# Side-chain changes in a minibinder against a FliH/SctL family protein

The target was a FliH/SctL family protein from Polymorphobacter, possibly a single domain of it. Its binding site was largely helical and hydrophobic, with charged side chains nearby, and the binder was a 92-residue miniprotein.

Target sequence: MSNAAASYAGLASLYAAMLPPPPEPEFEPEPAIDVEAIADEAYQSGFAAGLAQAEATFQPERALLATATTELIAASVVDPDTVRSVFLNLVRALAEAAVAAELIVNPEVISRLVDTALASVETRDGIVVRLHPDDIGVFALDLPVVADPTLTPGTVVIDGPGFVVRDGLDARLAVIIEGLA

Starting binder sequence: MPSSPSDDEADELLEAFLDIFSEEQVDEEMELVEEFLEKALEEEGMTVEELDSMDPEDYPPLVRIAKYIYDRASAVYDRYKKLRARRRAAAA

Computed backbone of the complex, before any changes:
Amino acid sequence: MSNAAASYAGLASLYAAMLPPPPEPEFEPEPAIDVEAIADEAYQSGFAAGLAQAEATFQPERALLATATTELIAASVVDPDTVRSVFLNLVRALAEAAVAAELIVNPEVISRLVDTALASVETRDGIVVRLHPDDIGVFALDLPVVADPTLTPGTVVIDGPGFVVRDGLDARLAVIIEGLA
Amino acid sequence: MPSSPSDDEADELLEAFLDIFSEEQVDEEMELVEEFLEKALEEEGMTVEELDSMDPEDYPPLVRIAKYIYDRASAVYDRYKKLRARRRAAAA
Repeated sequence: MSNAAASYAGLASLYAAMLPPPPEPEFEPEPAIDVEAIADEAYQSGFAAGLAQAEATFQPERALLATATTELIAASVVDPDTVRSVFLNLVRALAEAAVAAELIVNPEVISRLVDTALASVETRDGIVVRLHPDDIGVFALDLPVVADPTLTPGTVVIDGPGFVVRDGLDARLAVIIEGLA
Repeated sequence: MPSSPSDDEADELLEAFLDIFSEEQVDEEMELVEEFLEKALEEEGMTVEELDSMDPEDYPPLVRIAKYIYDRASAVYDRYKKLRARRRAAAA
């Protein structure tokens, strides 16, 4: 009787091989106090924590990918289109994890995405900015903001009279990944 | 809650996949990762030369994410090549 741990271990092993342990710091021993080295260490630590949390969130999807991979191996048939589909799904999962990690380390990304989206609208009258609840407390915004838990963290939606603007690292990465298929 | 696999366990699983995936298939997937990075650079209006000369802390977030995935895939690809070379040497 196979157990879920064996199937998970197969997929987790592929993820672990693609996810680094925290990189060893490569210090340049020049400055006495190096603010950028301190910030870089905090970035690496926050990125690893974000990846671990996003990985836990993706457990059901990883189980589905592990099951599909196991069924293909059991059939002893490996065609290129199926290999490509499994690979693109792994890339998508890694990209989603990396976005989550980036948002933890660089909360300023959200404010820049909001600024970019606002620059593309012709009027600010009657607009509302929708953000995931985790993104709202990161910066001050002099516009109505609505918490929307259905959005992926790092997604900006601007609802206006007769228009909607949507942007986000997740959405941009998804378009690129879709173009590879 | 199970712990993450070690590098030795990852190598064992990669060896289990060696008979399933041809070297050509693995090479094609690595090319796909390269294309992913190139498209991310295109989206930001950057060239590979600009990326190579830029400090990583200055990367746009989209490019930083794509570069991270590229670097990780390259590391896995290098481990795969080492394991395949060891298997060929052992068979000789």

Every structure and binding effect described here was computed, and however plausible, none was measured. Each step applied changes to the best binder so far, the running best. Residues belong to the binder unless assigned to the target.

## Step 1: p.Phe36Met

Phe36, in helix 2, lay against target Leu173, Ile176, Ile177 and Leu180. Applied to the starting design, p.Phe36Met was predicted to favor binding and was carried forward. The binder shifted, with Met36 keeping only target Ile176 and Leu180, while Lys39 gained a hydrogen bond to the backbone of target Gly179. A flexible side chain may have settled more easily than a rigid ring on this aliphatic surface.

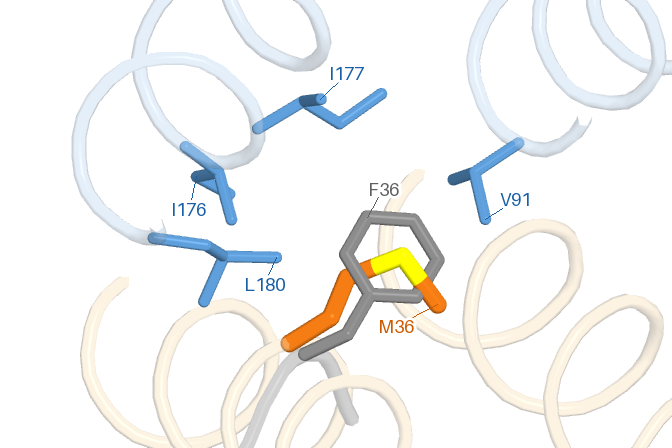
The p.Phe36Met change near target Ile176 and Leu180, with the old side chain gray, the new one orange and target residues blue. The close-ups each come from a single predicted structure, whose polar contacts are dashed; only those that persist from model to model count as bonds in the text.

## Step 2: p.Phe17Leu/p.Glu29Leu/p.Ala40Val

Phe17, in helix 1, had no stable partner. In helix 2, Glu29 touched target Phe87 and formed a salt bridge with target Arg84, while Ala40 grazed target Ile176. The predicted consequence was weakened binding. No reliable binding arrangement emerged, so contacts could not identify the cause.

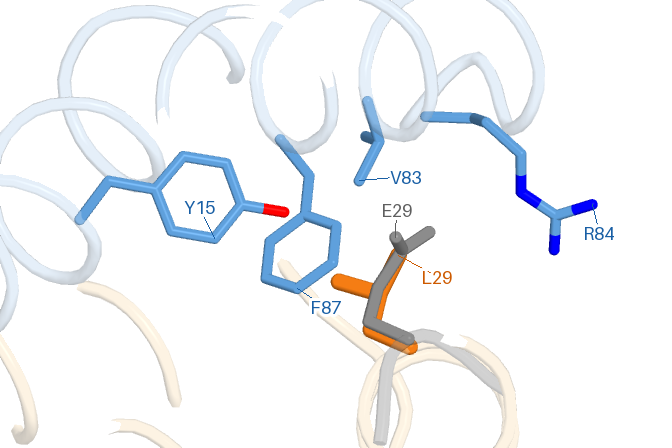
The p.Glu29Leu change near target Val83, Arg84 and Phe87.

## Step 3: p.Pro5Leu/p.Phe17Leu

Neither Pro5 nor Phe17, both in helix 1, held the target consistently. With these changes, the binder was predicted to bind much like the running best, which was retained. Leu5 reached target Ala17 without evident benefit, and Leu17 remained unengaged, making it an unlikely sole cause of the previous loss.

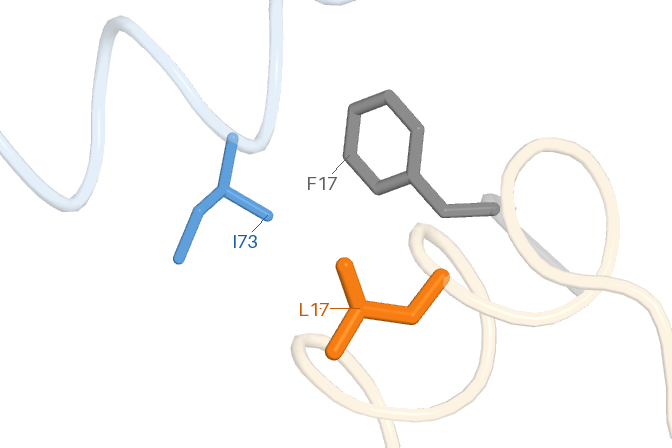
The p.Phe17Leu change beside target Ile73.

## Step 4: p.Ala40Val

Ala40 only brushed target Ile176. Compared with the running best, p.Ala40Val was predicted to be worse. Val40 packed against that isoleucine, but the binder moved, Leu62 lost its own contact with it, and the Lys39 hydrogen bond disappeared. The branched side chain probably gained its contact at its neighbors' expense.

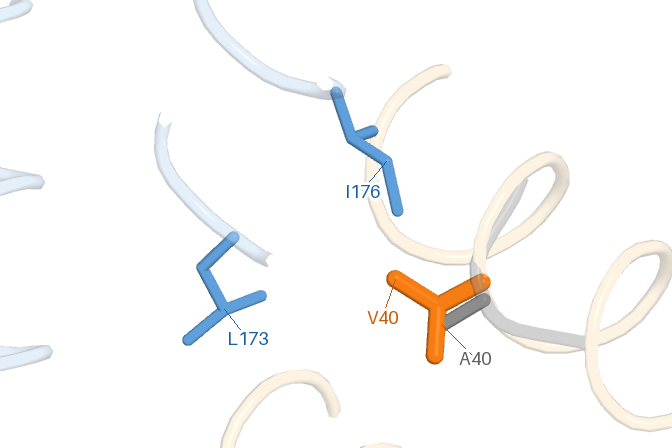
The p.Ala40Val change near target Leu173 and Ile176.

## Step 5: p.Leu18Met/p.Glu29Leu/p.Ala40Val

Leu18, in helix 1, had no regular partner, Glu29 met target Arg84 and Phe87, and Ala40 bordered target Ile176. Applied to the running best, the set disfavored binding in the prediction. Met18 stayed unengaged, and Leu29 exchanged the salt bridge for packing on target Val83 and Phe87. Leu62 again lost target Ile176 as Val40 met it, so the valine may have sufficed to explain the decline.

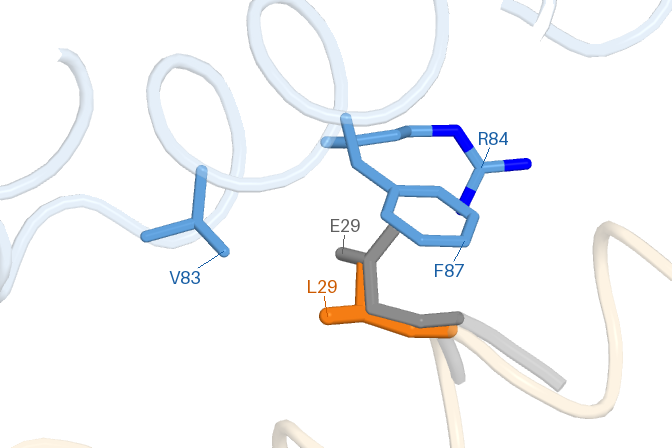
The p.Glu29Leu change beside target Val83, Arg84 and Phe87.

## Step 6: p.Ile69Leu

Ile69, in helix 4, rested on target Val91, Leu94 and Ala95. The computed consequence of p.Ile69Leu was weakened binding. Leu69 kept target Leu94 and Ala95 but lost Val91 as the binder shifted. Because the two side chains are isomers, the patch appeared sensitive to shape as well as hydrophobicity.

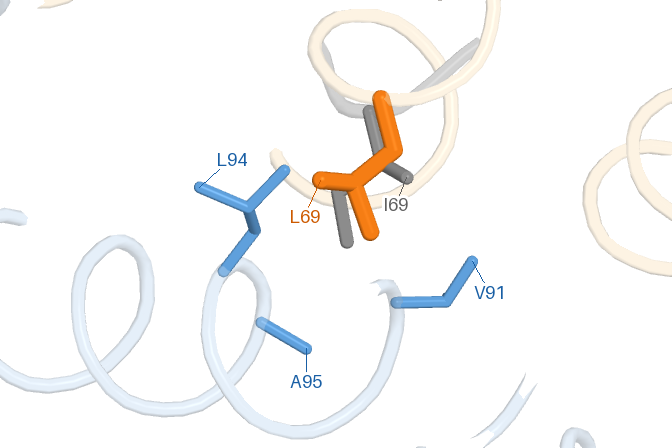
The p.Ile69Leu change near target Val91, Leu94 and Ala95.

## Step 7: p.Leu32Gln/p.Met36Trp/p.Ile65Val

In helix 2, Leu32 contacted target Arg84 and Leu180, and Met36 target Ile176 and Leu180. Ile65, in helix 4, sat on target Ala98, Val99 and Leu173. This variant was expected to bind far more loosely, and it yielded no dependable model of the complex. Added polarity, added bulk and a shortened side chain could each have disturbed the hydrophobic packing.

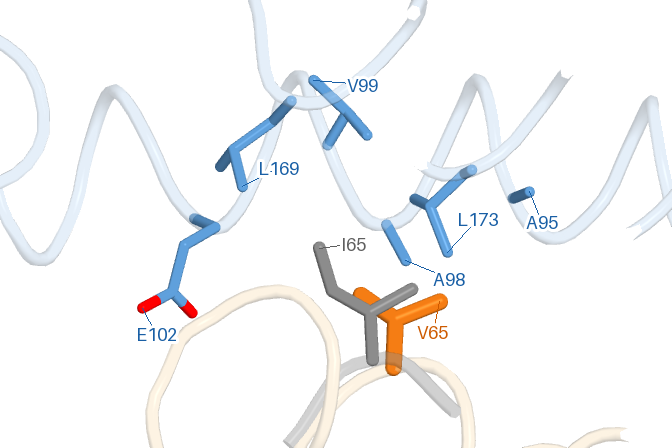
The p.Ile65Val change near target Ala98, Val99 and Leu173.

## Step 8: p.Ala10Leu/p.Glu29Arg/p.Ala40Arg

Ala10, in helix 1, made no lasting contact, Glu29 paired with target Arg84, and Ala40 skimmed target Ile176. Against the running best, the combination was predicted to be far worse. Its placement on the target was unresolved. Arg29 may have been repelled by target Arg84, and Arg40 may have crowded a spot where even valine was unfavorable.

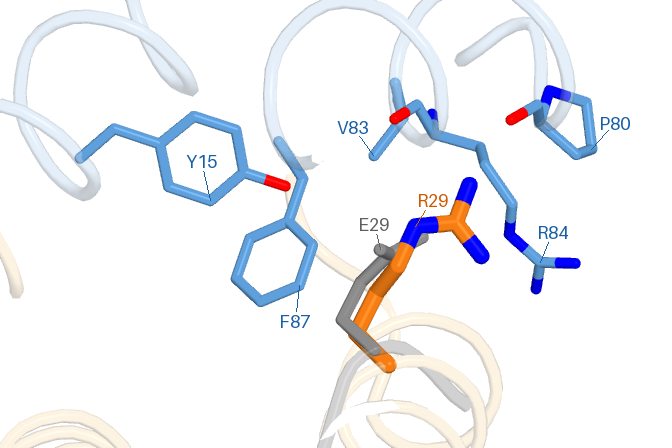
The p.Glu29Arg change near target Val83, Arg84 and Phe87.

## Step 9: p.Phe21Met/p.Leu62Met/p.Ile65Val

Phe21, in the loop after helix 1, touched target Leu11. In helix 4, Leu62 met target Leu173 and Ile176, and Ile65 met target Ala98, Val99 and Leu173. Together, the changes were predicted to disfavor binding strongly. No trustworthy arrangement was found, although altering neighboring residues that shared target Leu173 may have loosened the patch around it.

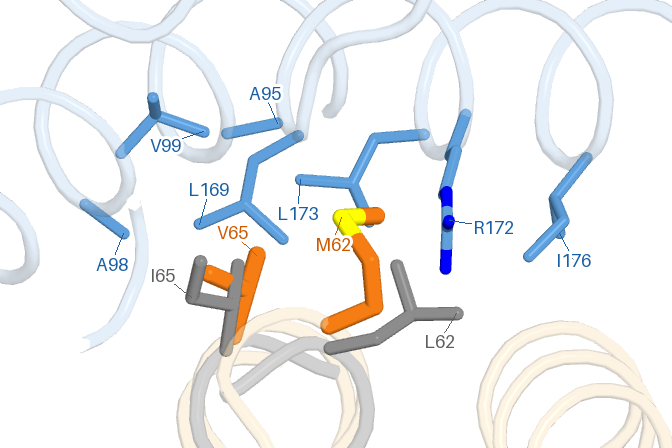
The p.Ile65Val and p.Leu62Met changes near target Val99, Leu173 and Ile176.

## Step 10: p.Tyr68Phe/p.Ile69Met

Tyr68, in helix 4, lightly touched target Pro20 and Ala98, while Ile69 covered target Val91, Leu94 and Ala95. The modelled consequence was greatly weakened binding, with no credible placement of the binder. Losing the shape of Ile69 was a plausible cause, given step 6, but removal of the tyrosine hydroxyl may also have mattered.

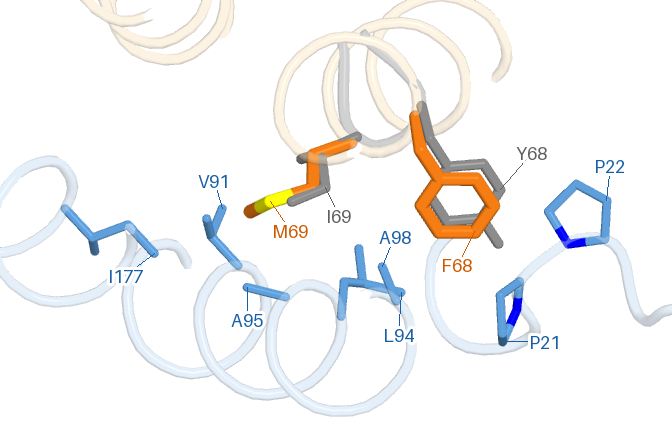
The p.Tyr68Phe and p.Ile69Met changes near target Val91, Leu94, Ala95 and Ala98.

## Step 11: p.Ser6Asn/p.Glu28Ile/p.Val76Ala

Ser6, in helix 1, lacked a steady partner, Glu28 in helix 2 grazed target Arg84, and Val76 in helix 4 touched target Met18. The variant was predicted to bind about as tightly as the running best and was not kept. Asn6 and Ile28 only brushed target Arg62 and Arg84, respectively, and Ala76 lost contact. New interactions of Glu57 and Arg64 with target Tyr43 may have offset the loss of the Glu29 salt bridge and Lys39 hydrogen bond.

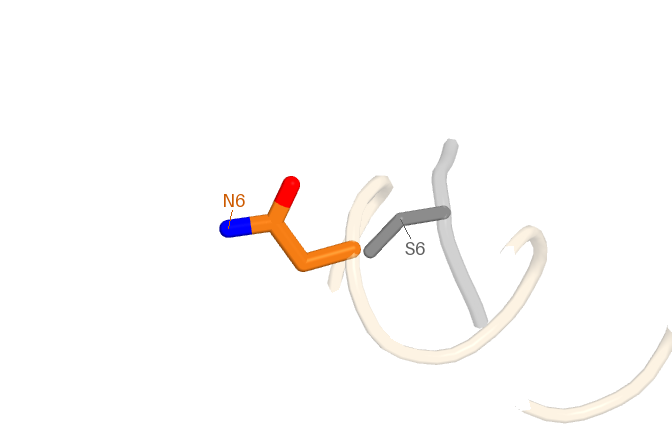
The p.Ser6Asn change, with no target residue close enough to be drawn.

## Step 12: p.Ser22Pro/p.Glu29Leu/p.Ala73Ile

Ser22, in the loop, and Ala73, in helix 4, had no persistent contacts, whereas Glu29 engaged target Arg84 and Phe87. Relative to the running best, the set was predicted to be better, and it was carried forward. Pro22 made no steady contact, Leu29 lay on target Val83 and Phe87, and Ile73 reached target Phe87 and Leu94. Fuller hydrophobic cover around target Phe87 probably outweighed the lost salt bridge, though no change was isolated. Both earlier Leu29 variants had also carried the unfavorable Val40.

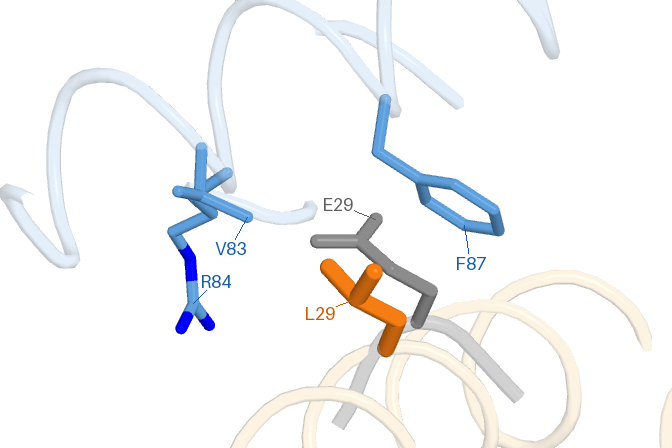
The p.Glu29Leu change next to target Val83, Arg84 and Phe87.

## Step 13: p.Phe17Leu/p.Gln25Glu/p.Val76Ile

Phe17 now rested on target Leu65 and Val86. Gln25, in helix 2, skimmed target Val78, Pro80 and Val83, and Val76 had no stable partner. Applied to the running best, the changes were binding-neutral in the prediction and were not adopted. Leu17 disengaged, while Glu25 met target Pro80, Ile76 grazed target Leu65 and Leu32 gained target Phe87. These gains and losses may have cancelled.

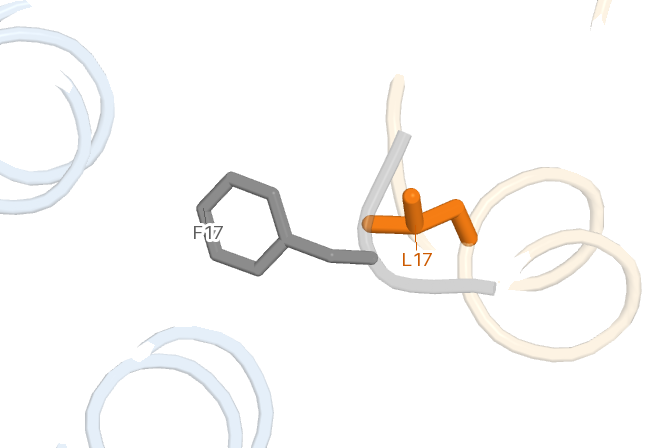
The p.Phe17Leu change, with no target residue near enough to be shown.

## Step 14: p.Leu32Tyr/p.Ile65Val

Leu32 lay against target Arg84 and Leu88, and Ile65 against target Ala98, Val99, Glu102 and Leu173. The expected consequence was weakened binding. Tyr32 traded target Leu88 for Leu180, and Val65 kept the same partners, so the contacts offered little explanation. Valine may have filled the space less completely, since every variant carrying Val65 fared worse, but it was never tested alone.

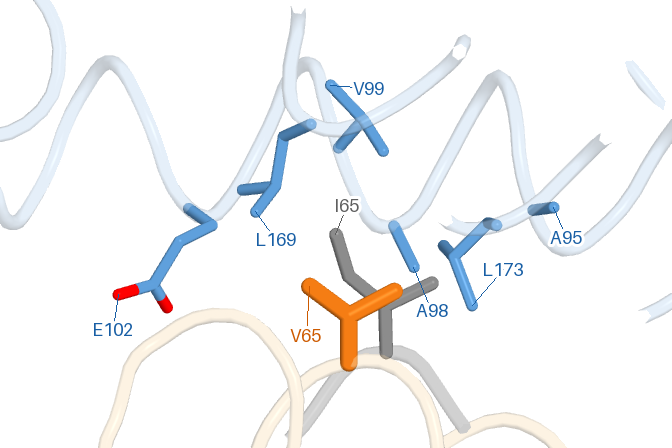
The p.Ile65Val change near target Ala98, Val99, Glu102 and Leu173.

## Step 15: p.Ala10Leu/p.Phe21Ile

Ala10 was still unengaged, and Phe21 now touched target Leu72 and Val83. With both changes, the binder was predicted to bind more tightly and became the running best. Leu10 packed on target Arg62 and Leu90, while Ile21 kept only target Val83. Glu9 also reached target Arg62, and Leu13 reached target Arg62 and Leu65. Helix 1 appeared better seated, which could have reflected either the larger residue at position 10 or the smaller one in the loop.

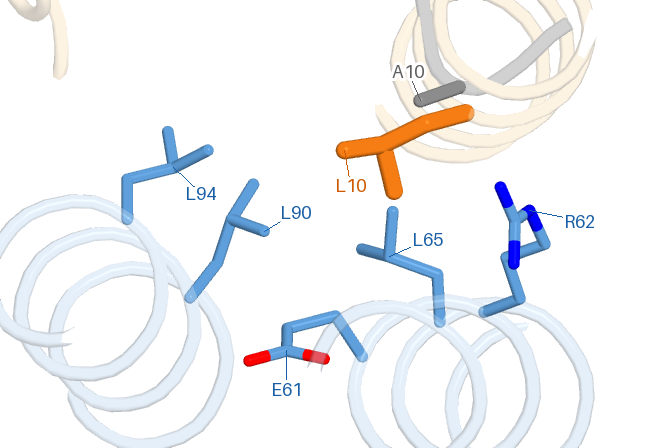
The p.Ala10Leu change near target Arg62, Leu65 and Leu90.

## Step 16: p.Leu29Met/p.Tyr68His/p.Ile69Val

Leu29 contacted target Val83 and Phe87, Tyr68 target Leu51 and Ala98, and Ile69 target Leu94 and Ala95. Set against the running best, this variant was predicted to be worse. Met29 added target Arg84 and Val69 kept its partners, but His68 lost target Leu51, and Leu10 and Leu14 lost target Leu90. Smaller side chains in helix 4 may have weakened the packing, although their effects could not be separated from that of Met29.

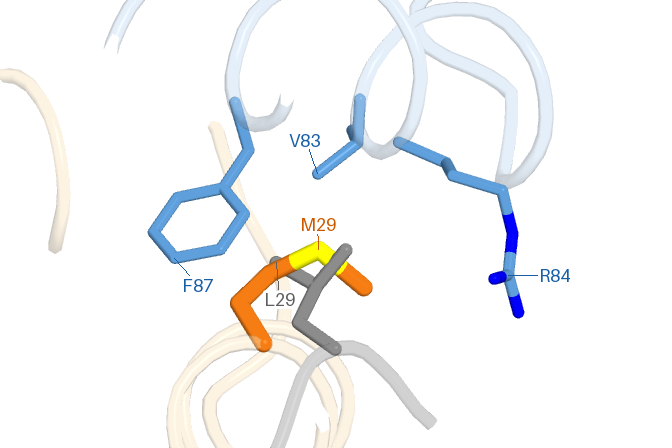
The p.Leu29Met change near target Val83, Arg84 and Phe87.

## Step 17: p.Leu10Ala

Leu10 leaned on target Arg62 and Leu90. Applied to the running best, its reversion to alanine was predicted to be roughly binding-neutral, and the leucine was retained. Ala10 made no steady contact, and Ser6, Glu9 and Leu13 all lost target Arg62. Those contacts therefore seemed to contribute little, pointing to p.Phe21Ile as the likelier source of the gain in step 15.

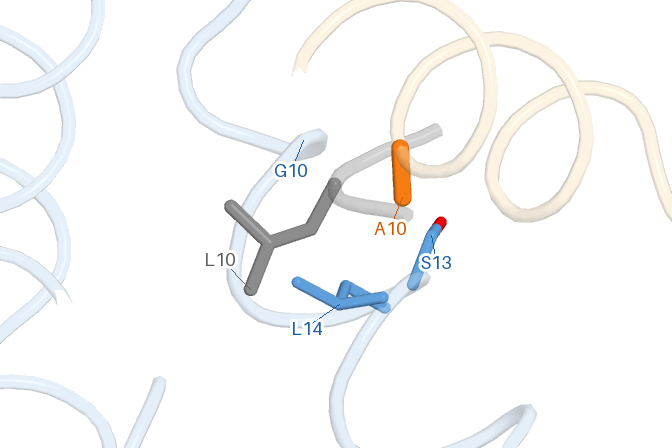
The p.Leu10Ala change near target Gly10, Ser13 and Leu14.

## Step 18: p.Ile21Tyr/p.Leu62Tyr/p.Arg64Lys

Ile21 touched target Val83, Leu62 touched target Leu173 and Ile176, and Arg64, in helix 4, packed against target Glu102 in a salt bridge. The predicted consequence was greatly weakened binding. Both tyrosines kept the old partners, and Tyr62 added a hydrogen bond to the backbone of target Arg172. Lys64 preserved the salt bridge but not the packing, and helix 1 lost contacts as the binder moved. The bulky rings may have displaced the binder, though the contacts did not account well for so large a decline.

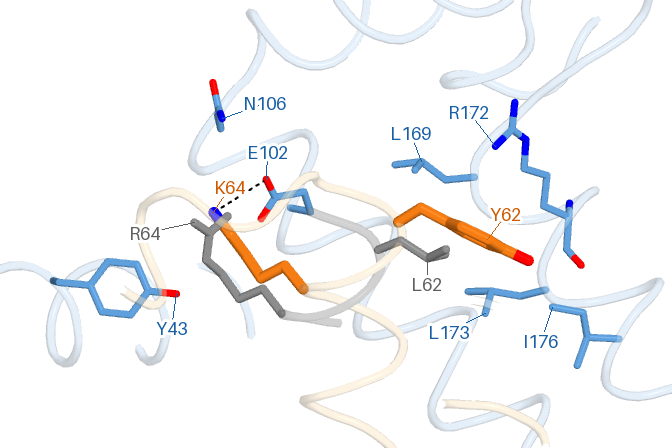
The p.Leu62Tyr and p.Arg64Lys changes near target Glu102, Arg172, Leu173 and Ile176.

## The final design and the target's preferences

The overall best design came from step 15 and carried p.Ala10Leu/p.Phe21Ile/p.Ser22Pro/p.Glu29Leu/p.Phe36Met/p.Ala73Ile. It was predicted to bind far better than the starting design, through a confidently modelled interface.

Final binder sequence: MPSSPSDDELDELLEAFLDIIPEEQVDELMELVEEMLEKALEEEGMTVEELDSMDPEDYPPLVRIAKYIYDRISAVYDRYKKLRARRRAAAA

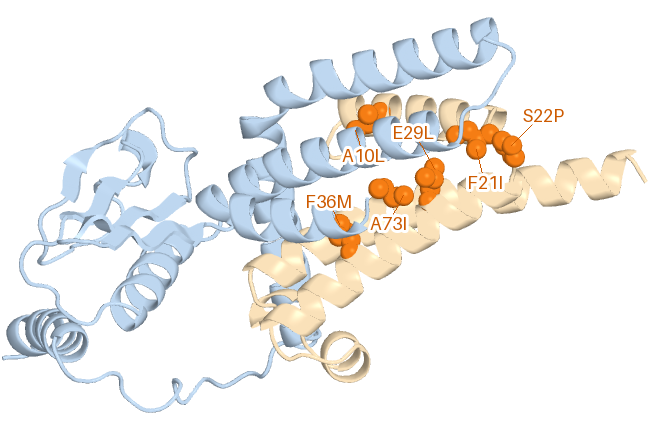
The final complex, with the target pale blue, the binder pale orange and side chains that differ from the start as orange spheres.

The predictions favored aliphatic side chains fitted to the target's hydrophobic helices. In helix 4, they favored keeping Leu62 against target Leu173 and Ile176, Ile65 against target Ala98 and Val99, and Ile69 against target Leu94 and Ala95. Of these, only position 69 was tested alone. Tyr68 and the salt bridge from Arg64 to target Glu102 flanked this core.

Around target Val83 and Phe87, the favored set was Ile21, Leu29 and Ile73, the last two supported only in combination. Flexible Met36 suited target Ile176 and Leu180, with a small alanine at position 40. Positions 10 and 17 appeared more tolerant.

The predictions argued most directly against valine at position 40 and leucine at position 69. From combined changes, they also cautioned against shortening Ile65, replacing Leu32, placing large rings at positions 21, 36 and 62, and introducing arginine at positions 29 and 40.